# Editing a nanobody against cytochrome c oxidase assembly factor 5

Our target is cytochrome c oxidase assembly factor 5 from Platyhelminthes: MFDSKYRGICEDQKVELLLCLIKSDCCQKLRKIPRDCLKEENFPRECTIARHNFDRCRAEILDKRTRLRGKRFESD

Our starting nanobody, numbered sequentially along the chain, is: EVQLVESGGGLVKPGGSLRLSCAASGFTFTDFLMAWFRQAPGKEREFVSAIVYSLNPAYADSVKGRFTISRDNAKNSLYLQMNSLRAEDTAVYYCAAIDIADDNFGDMYWGQGTLVTVSS

The predicted pose of the binder on its target:
């Protein structure tokens, strides 16, 4: 079990995505939970940028852990 | 078993103040984003405020500067200090908890709500 998290690095992006989901019709009107709203059939289109930012931040963390400190690999 | 119990609702005059509390149990409180929502008569439920850890509060534009969210992780409690209350703040206020330990988020839990009425 991994209870050490990406604390402080991608937390802002995760929180922004979560806030976008809970404000959306998916969570408010349809009363789905955020995990269900991440599924493609339910995903609120207004949250696409927040999701991309979170996914990009996570990819940068993994890149730094595996090597190439300081190098940037922009998404293709 | 997860439980969220709101308290502190009541009748208050415009311009007044009220402090809502939400007692949480049945989960690791610090792994959760805590939030307040409200639903006025005839309207959709709307976001009011959220807080992660004891930092980085977020507010709906309609309550910024008047409401303050806080949490006490030692007491597993969430608070909403509401100042300068107006008739439009009349609603049932709900405490909510969302698991943020996973990157795909966990379940979302709701309390039963506490009624706030702002009226002369």
């Amino acid at each position: 079990m991994f209870d050490s998290k990406y604390r402080g690095i991608c937390e802002d992006q995760k929180v922004e995505l979560l806030l976008c989901l809970i404000k959306s019709d998916c969570c408010q009107k349809l009363r789905k939970i955020p995990r269900d709203c991440l599924k493609e059939e339910n995903f609120p289109r207004e949250c696409t940028i927040a999701r991309h930012n979170f996914d990009r931040c996570r990819a940068e963390i993994l890149d730094k852990r595996t090597r190439l400190r300081g190098k940037r690999f922009e998404s293709d | 078993e997860v439980q969220l119990v709101e308290s502190g609702g009541g009748l208050v005059k415009p311009g007044g103040s009220l402090r809502l509390s939400c007692a949480a149990s049945g989960f690791t409180f610090t792994d959760f984003l805590m939030a307040w929502f409200r639903q006025a008569p005839g309207k959709e439920r709307e976001f009011v405020s959220a807080i992660v850890y004891s930092l980085n509060p977020a507010y709906a534009d309609s309550v910024k500067g008047r409401f303050t969210i806080s949490r006490d992780n030692a007491k597993n409690s969430l608070y909403l200090q509401m100042n300068s209350l107006r008739a439009e703040d009349t609603a049932v206020y709900y405490c909510a908890a969302i698991d943020i330990a996973d990157d795909n988020f966990g379940d979302m839990y709701w309390g039963q709500g506490t009624l706030v009425t702002v009226s002369s």

Every structure and binding outcome here is a computer prediction, not a measurement.

## CDR3 and its neighbouring loops

We begin with I100L+F105Q+G106Q, all in the binder's CDR3. I100 makes a backbone hydrogen bond to target K14, F105 lies against target K14, L17, L18, L21, P34 and L38, and G106 grazes target I33 and R35. The predicted verdict is an impaired binder. The variant cannot be placed reliably on the target. Trading an aromatic ring for a polar amide in a greasy patch is a plausible cause, though the three edits cannot be separated.

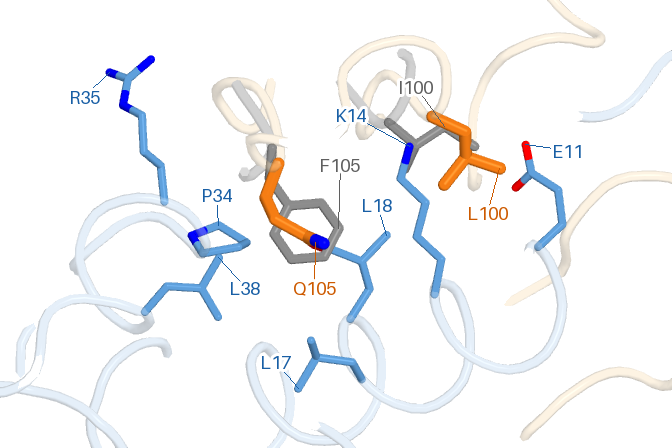
F105Q and I100L near target K14, L18 and L38, with old side chains gray, new ones orange and target residues blue. Each close-up shows one of several predicted models, with close polar atoms joined by dashes; a bond that most other predictions lack is treated as absent in the text.

Next, I100V on its own shortens the residue that bonds to target K14. It is predicted to be neutral for binding, so the start remains our working design. Valine keeps the backbone bond and leans on target L18, apparently a fair substitute with the same beta-branched shape.

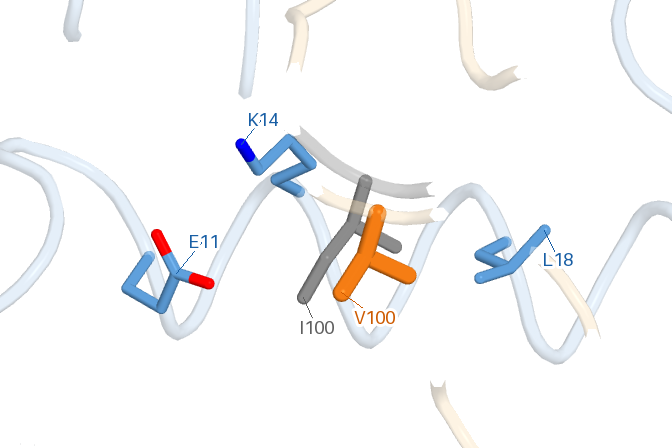
I100V beside target E11, K14 and L18.

L33F+F105S enlarges a CDR1 residue resting on target L18 and takes the CDR3 ring away from the target's leucine patch. Here, predicted binding goes down, and no dependable arrangement of the complex emerges. Both rounds that make binder position 105 polar have suffered, which suggests that the ring matters, although neither isolates it.

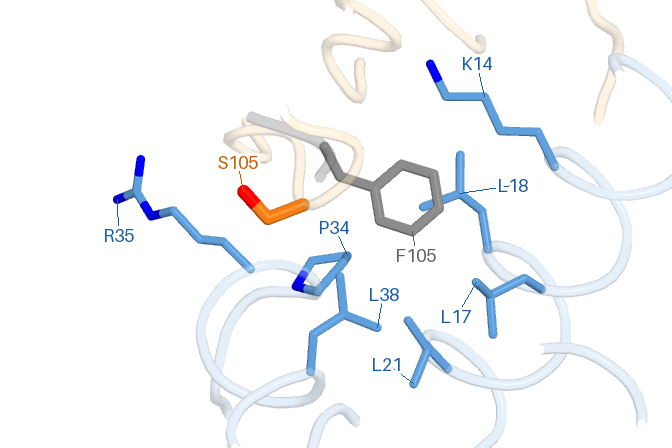
F105S among target L17, L18, L21, P34 and L38.

Further along CDR3 comes D107V+M108Y. D107 forms a salt bridge with target R35, and M108 covers target I33 and P34. In the model, this variant binds about as strongly as the working design. The bridge is gone, but tyrosine covers the same residues and binder F105 gains a backbone bond with target R35, which may compensate.

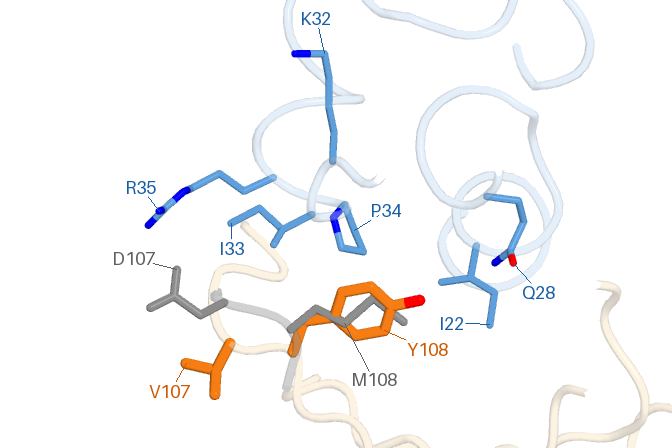
M108Y and D107V near target I33, P34 and R35.

With Y53R+M108V we change a CDR2 tyrosine that lies on target R7 and E11 and hydrogen-bonds to the latter, along with the methionine over target I33 and P34. This binder is expected to stick about as well as the working design. Arginine makes a salt bridge with E11, while valine reaches only P34, so a gain and a loss may cancel.

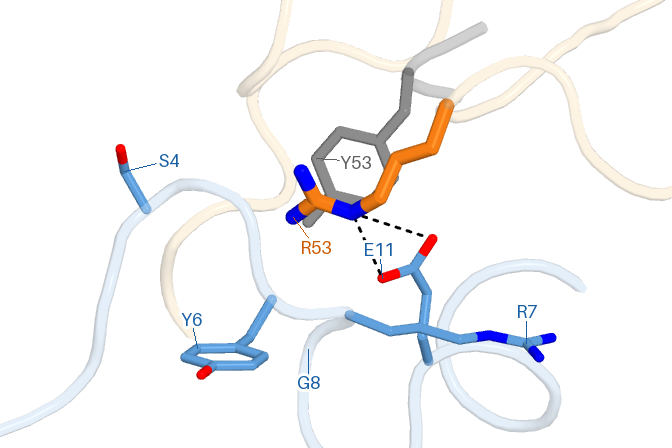
Y53R beside target R7 and E11.

Now take A50F+I100M+M108Y. A50, in CDR2, only brushes target L19, I100 bonds to target K14, and M108 sits on target I33 and P34. The computed verdict is a poorer binder, with no trustworthy contacts to inspect. Since M108Y is tolerated in another combination, suspicion falls on crowding at binder position 50 or the flexible methionine at 100.

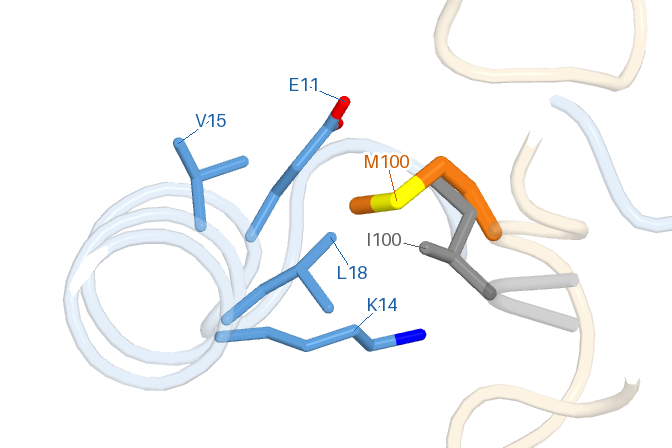
I100M near target K14, V15 and L18.

Y53L+D107P replaces two polar partners, the hydrogen bond to target E11 and the salt bridge to target R35. The pair comes out neutral for predicted binding. Both new residues hardly reach the target, but binder S54 picks up E11 and binder L55 meets target D12. Neighbours in CDR2 seem able to fill in.

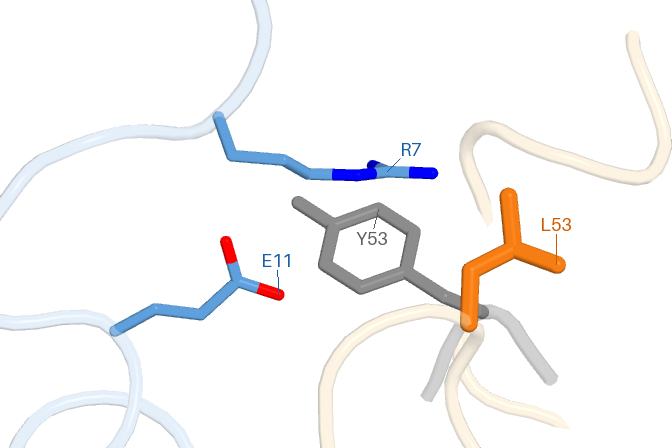
Y53L next to target R7 and E11.

N104F puts a ring where a CDR3 asparagine skims target R35 and L38. Predicted binding stays put. The phenylalanine finds no lasting partner, and target K14 trades its salt bridge with binder D103 for a backbone bond with binder D102. A hydrophobic group presumably earns little without a surface to cover.

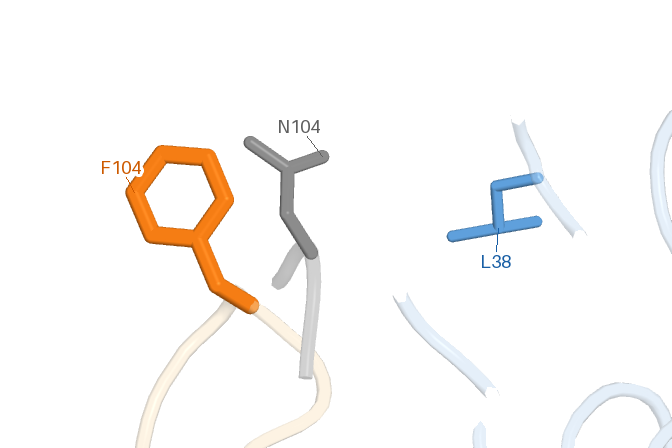
N104F with target L38.

In G106E+M108W, the glycine at the edge of target I33 and R35 takes a charge, and the methionine on target I33 and P34 grows. The variant is modelled to bind about as strongly as the working design, still our starting sequence. Tryptophan shifts to target I22 and glutamate stays peripheral. New backbone bonds from binder D102 and F105 may offset the lost bridge between binder D107 and target R35.

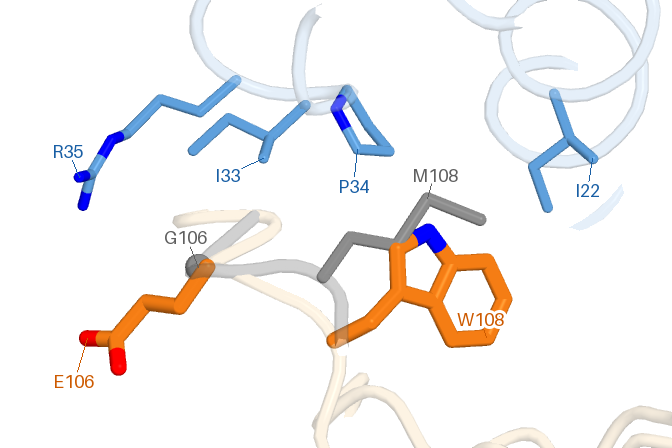
M108W and G106E near target I22, I33, P34 and R35.

## CDR3 along the K14 helix

D99G removes a CDR3 side chain that has no stable contact with the target. This binder is predicted to stick better, and it becomes the working design. Glycine itself scarcely meets target L18, but binder I100 now settles onto target K14 and V15, and binder D102 takes over the K14 salt bridge from D103. Glycine's backbone freedom probably lets the loop reseat, so an edit can act through its neighbours.

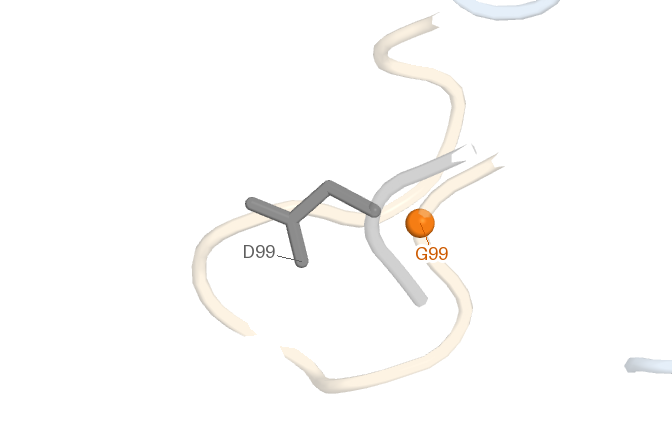
D99G, with no target residue close enough to be drawn.

On that background, A101S+D102E changes an alanine just touching target K14 and lengthens the aspartate paired with that lysine. The prediction is an equivalent binder, and we leave it aside. Serine has no regular partner, and glutamate pairs with target R58 instead, seemingly one salt bridge for another.

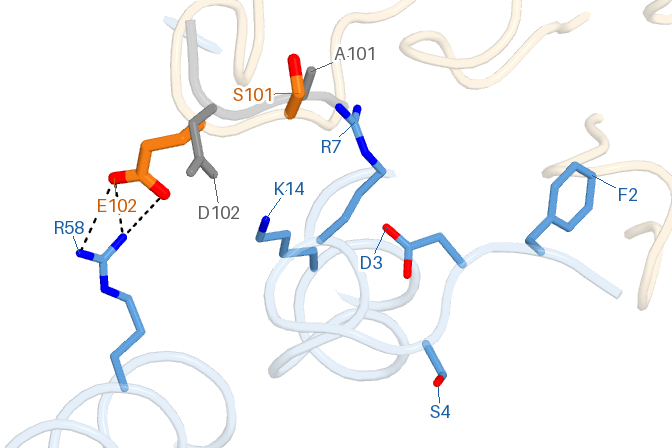
D102E and A101S near target K14 and R58.

I100H+G106Y brings two rings into CDR3. I100 now contacts target K14, V15 and L18, while G106 bonds backbone to backbone with target R35. The pair is strongly unfavorable for predicted binding. Tyrosine reaches into the target's leucine patch, yet histidine keeps only the backbone bond to K14, and binder D102 loses its bridge. Lost packing at position 100 or strain from replacing glycine may be responsible. Added contacts evidently do not guarantee a better design.

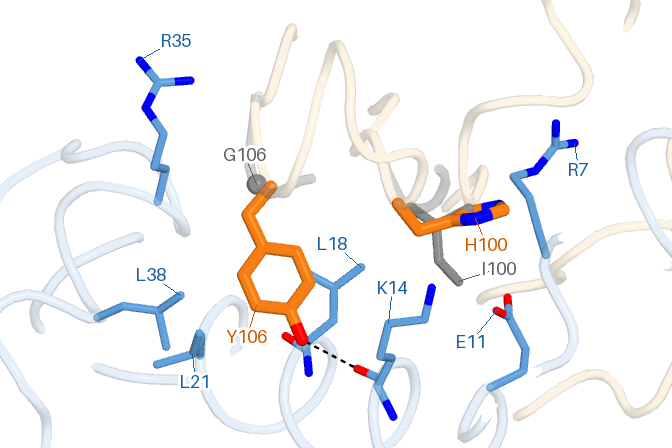
G106Y and I100H among target K14, L18, L21, R35 and L38.

## CDR2 opposite L19 and K23

A50V modestly enlarges the CDR2 alanine on the fringe of target L19 and I22. Computed binding holds steady, so alanine stays. Valine now rests on L19 while binder L33 loses its hold there, which looks like an even exchange.

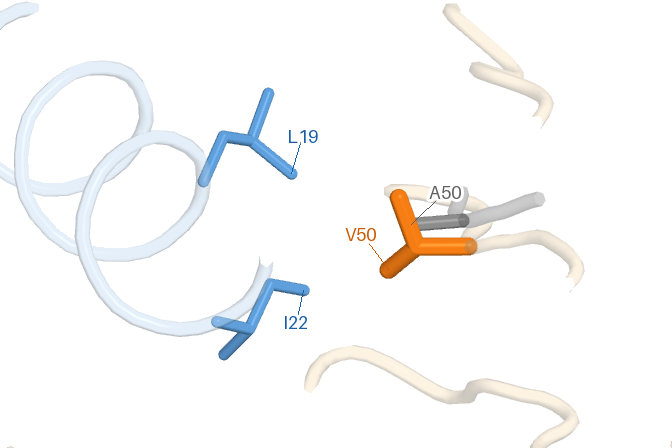
A50V beside target L19 and I22.

Also in CDR2, V52S+A58D changes a valine lying on target V15 and an alanine just reaching target L19 and K23. This variant is predicted to bind more strongly than the working design, and we carry both edits forward. Serine still meets V15, aspartate forms a salt bridge with K23, and binder I98 gains target I22. The new charge pair is the likeliest explanation, though neither edit is tested alone.

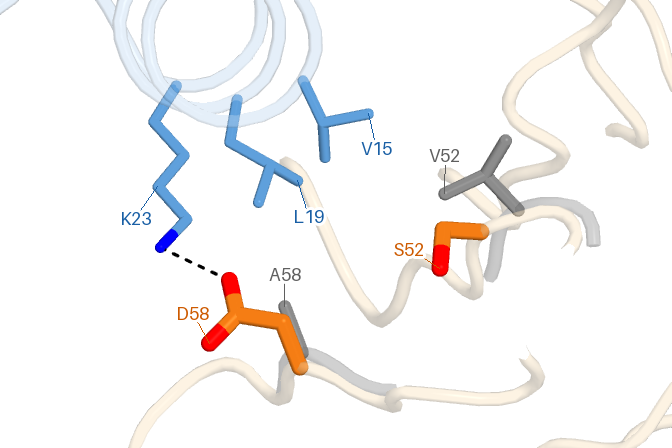
A58D and V52S facing target V15, L19 and K23.

## Loop tips and the base of CDR2

Back in CDR3, N104W replaces the asparagine that lightly touches target R35. The binder is expected to stick far worse than the working design. Tryptophan merely grazes target R58, and the contacts do not explain the drop, especially as phenylalanine is tolerated here on the earlier background.

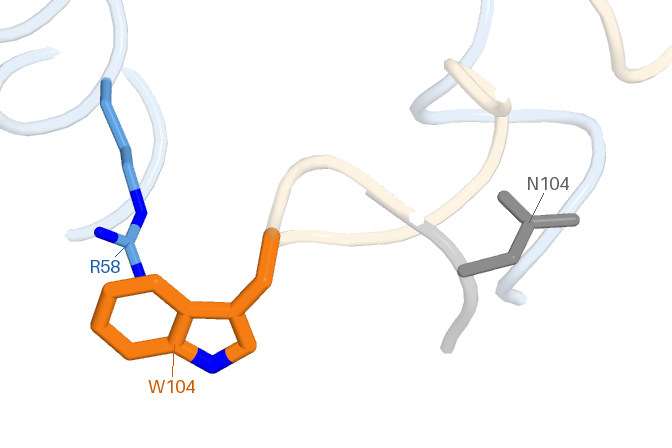
N104W near target R58, with the old binder laid onto the new pose.

Y53S+I100V+D103R spans both loops. At this point Y53 only brushes target E11, I100 rests on and bonds to target K14, and D103 skims target R35. The predicted verdict is an improved binder, and all three edits enter the working design. Serine hydrogen-bonds to E11, valine lies across target K14, V15 and L18, and arginine remains marginal. The smaller residues may fit the helix more closely, but no single edit can claim the gain, and I100V alone is neutral on the starting design.

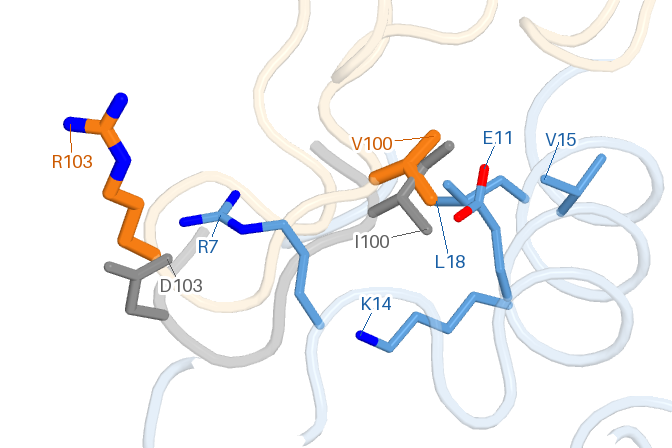
I100V and D103R with target E11, K14, V15 and L18.

D102Y replaces the CDR3 aspartate paired with target K14. The edit is neutral for modelled binding and is not kept. Tyrosine makes no persistent contact, so that salt bridge appears dispensable, as charge pairs exposed to water often are.

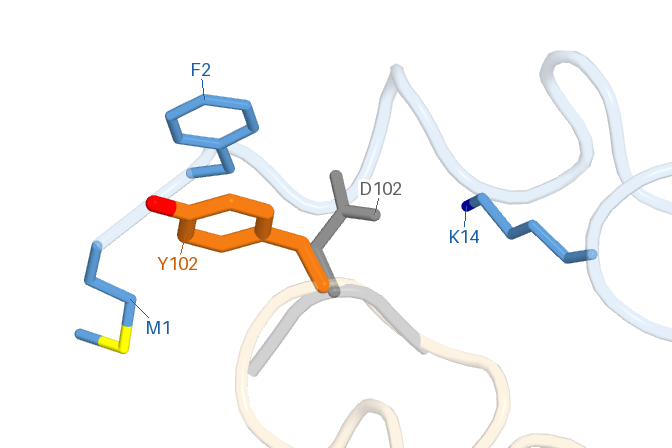
D102Y near target M1, F2 and K14.

N104D puts a negative charge on the CDR3 residue bordering target R35. Predicted binding is about unchanged, and asparagine stays. The aspartate forms no stable contact, suggesting that a nearby opposite charge is not enough without suitable geometry.

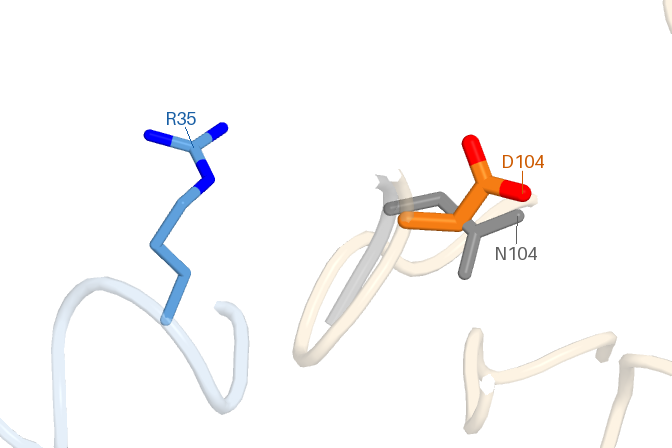
N104D with target R35.

A50P changes the CDR2 alanine in glancing contact with target L19. The variant is computed to bind less strongly than the working design. Proline presses on L19, but binder E44 and S52 lose their packing on target K29 and V15, and binder F47 loses its backbone bond to target Q28. Because valine is tolerated here, proline's constrained backbone is a likelier cause than its size.

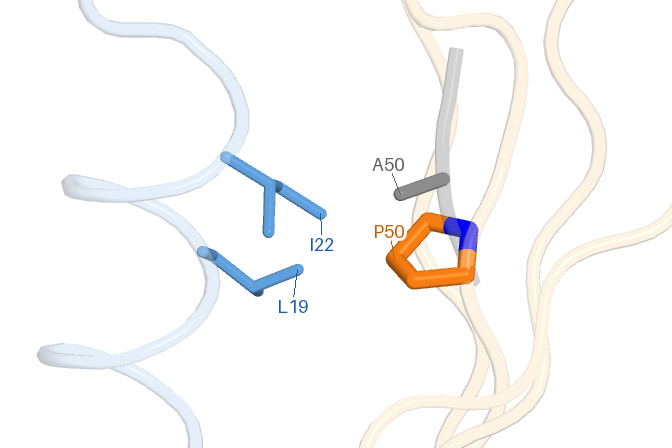
A50P beside target L19 and I22.

## The whole interface

The best design carries V52S+Y53S+A58D+D99G+I100V+D103R. It has a confidently modelled interface and is predicted to bind far better than the start.

Its sequence is: EVQLVESGGGLVKPGGSLRLSCAASGFTFTDFLMAWFRQAPGKEREFVSAISSSLNPDYADSVKGRFTISRDNAKNSLYLQMNSLRAEDTAVYYCAAIGVADRNFGDMYWGQGTLVTVSS

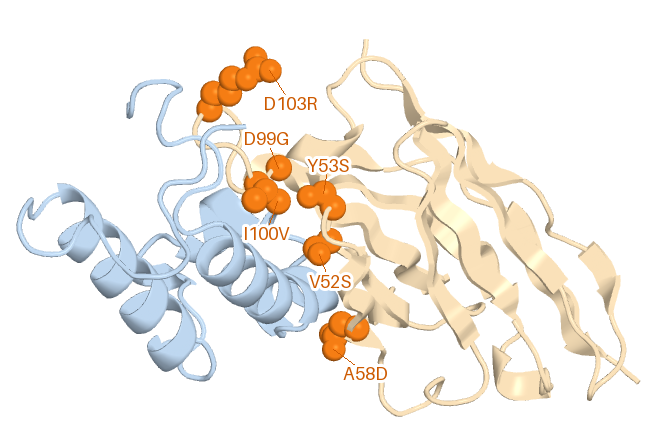
The final complex, with the target pale blue, the binder pale orange and side chains that differ from the start as orange spheres.

So what does this target want? The predictions favor hydrophobic cover for its helices: binder F105 on target L18 and L38, binder I98 on target L18 and I22, and valine or isoleucine at binder 100 along target K14 and V15. Binder L33 covers target L19, while framework F37 and F47 meet target I22. Binder position 108 accepts several hydrophobic side chains.

Around that core, they favor glycine at binder 99 and, as parts of combined edits, an aspartate at 58 facing target K23 and serines at 52 and 53 beside target V15 and E11. The salt bridges from binder 102 and 107 look replaceable.

They argue against proline at binder 50 and tryptophan at 104. With less certainty, because those edits come in combinations, they also disfavor polar residues at 105, phenylalanine at 50, tyrosine at 106, and leucine, methionine or histidine at 100.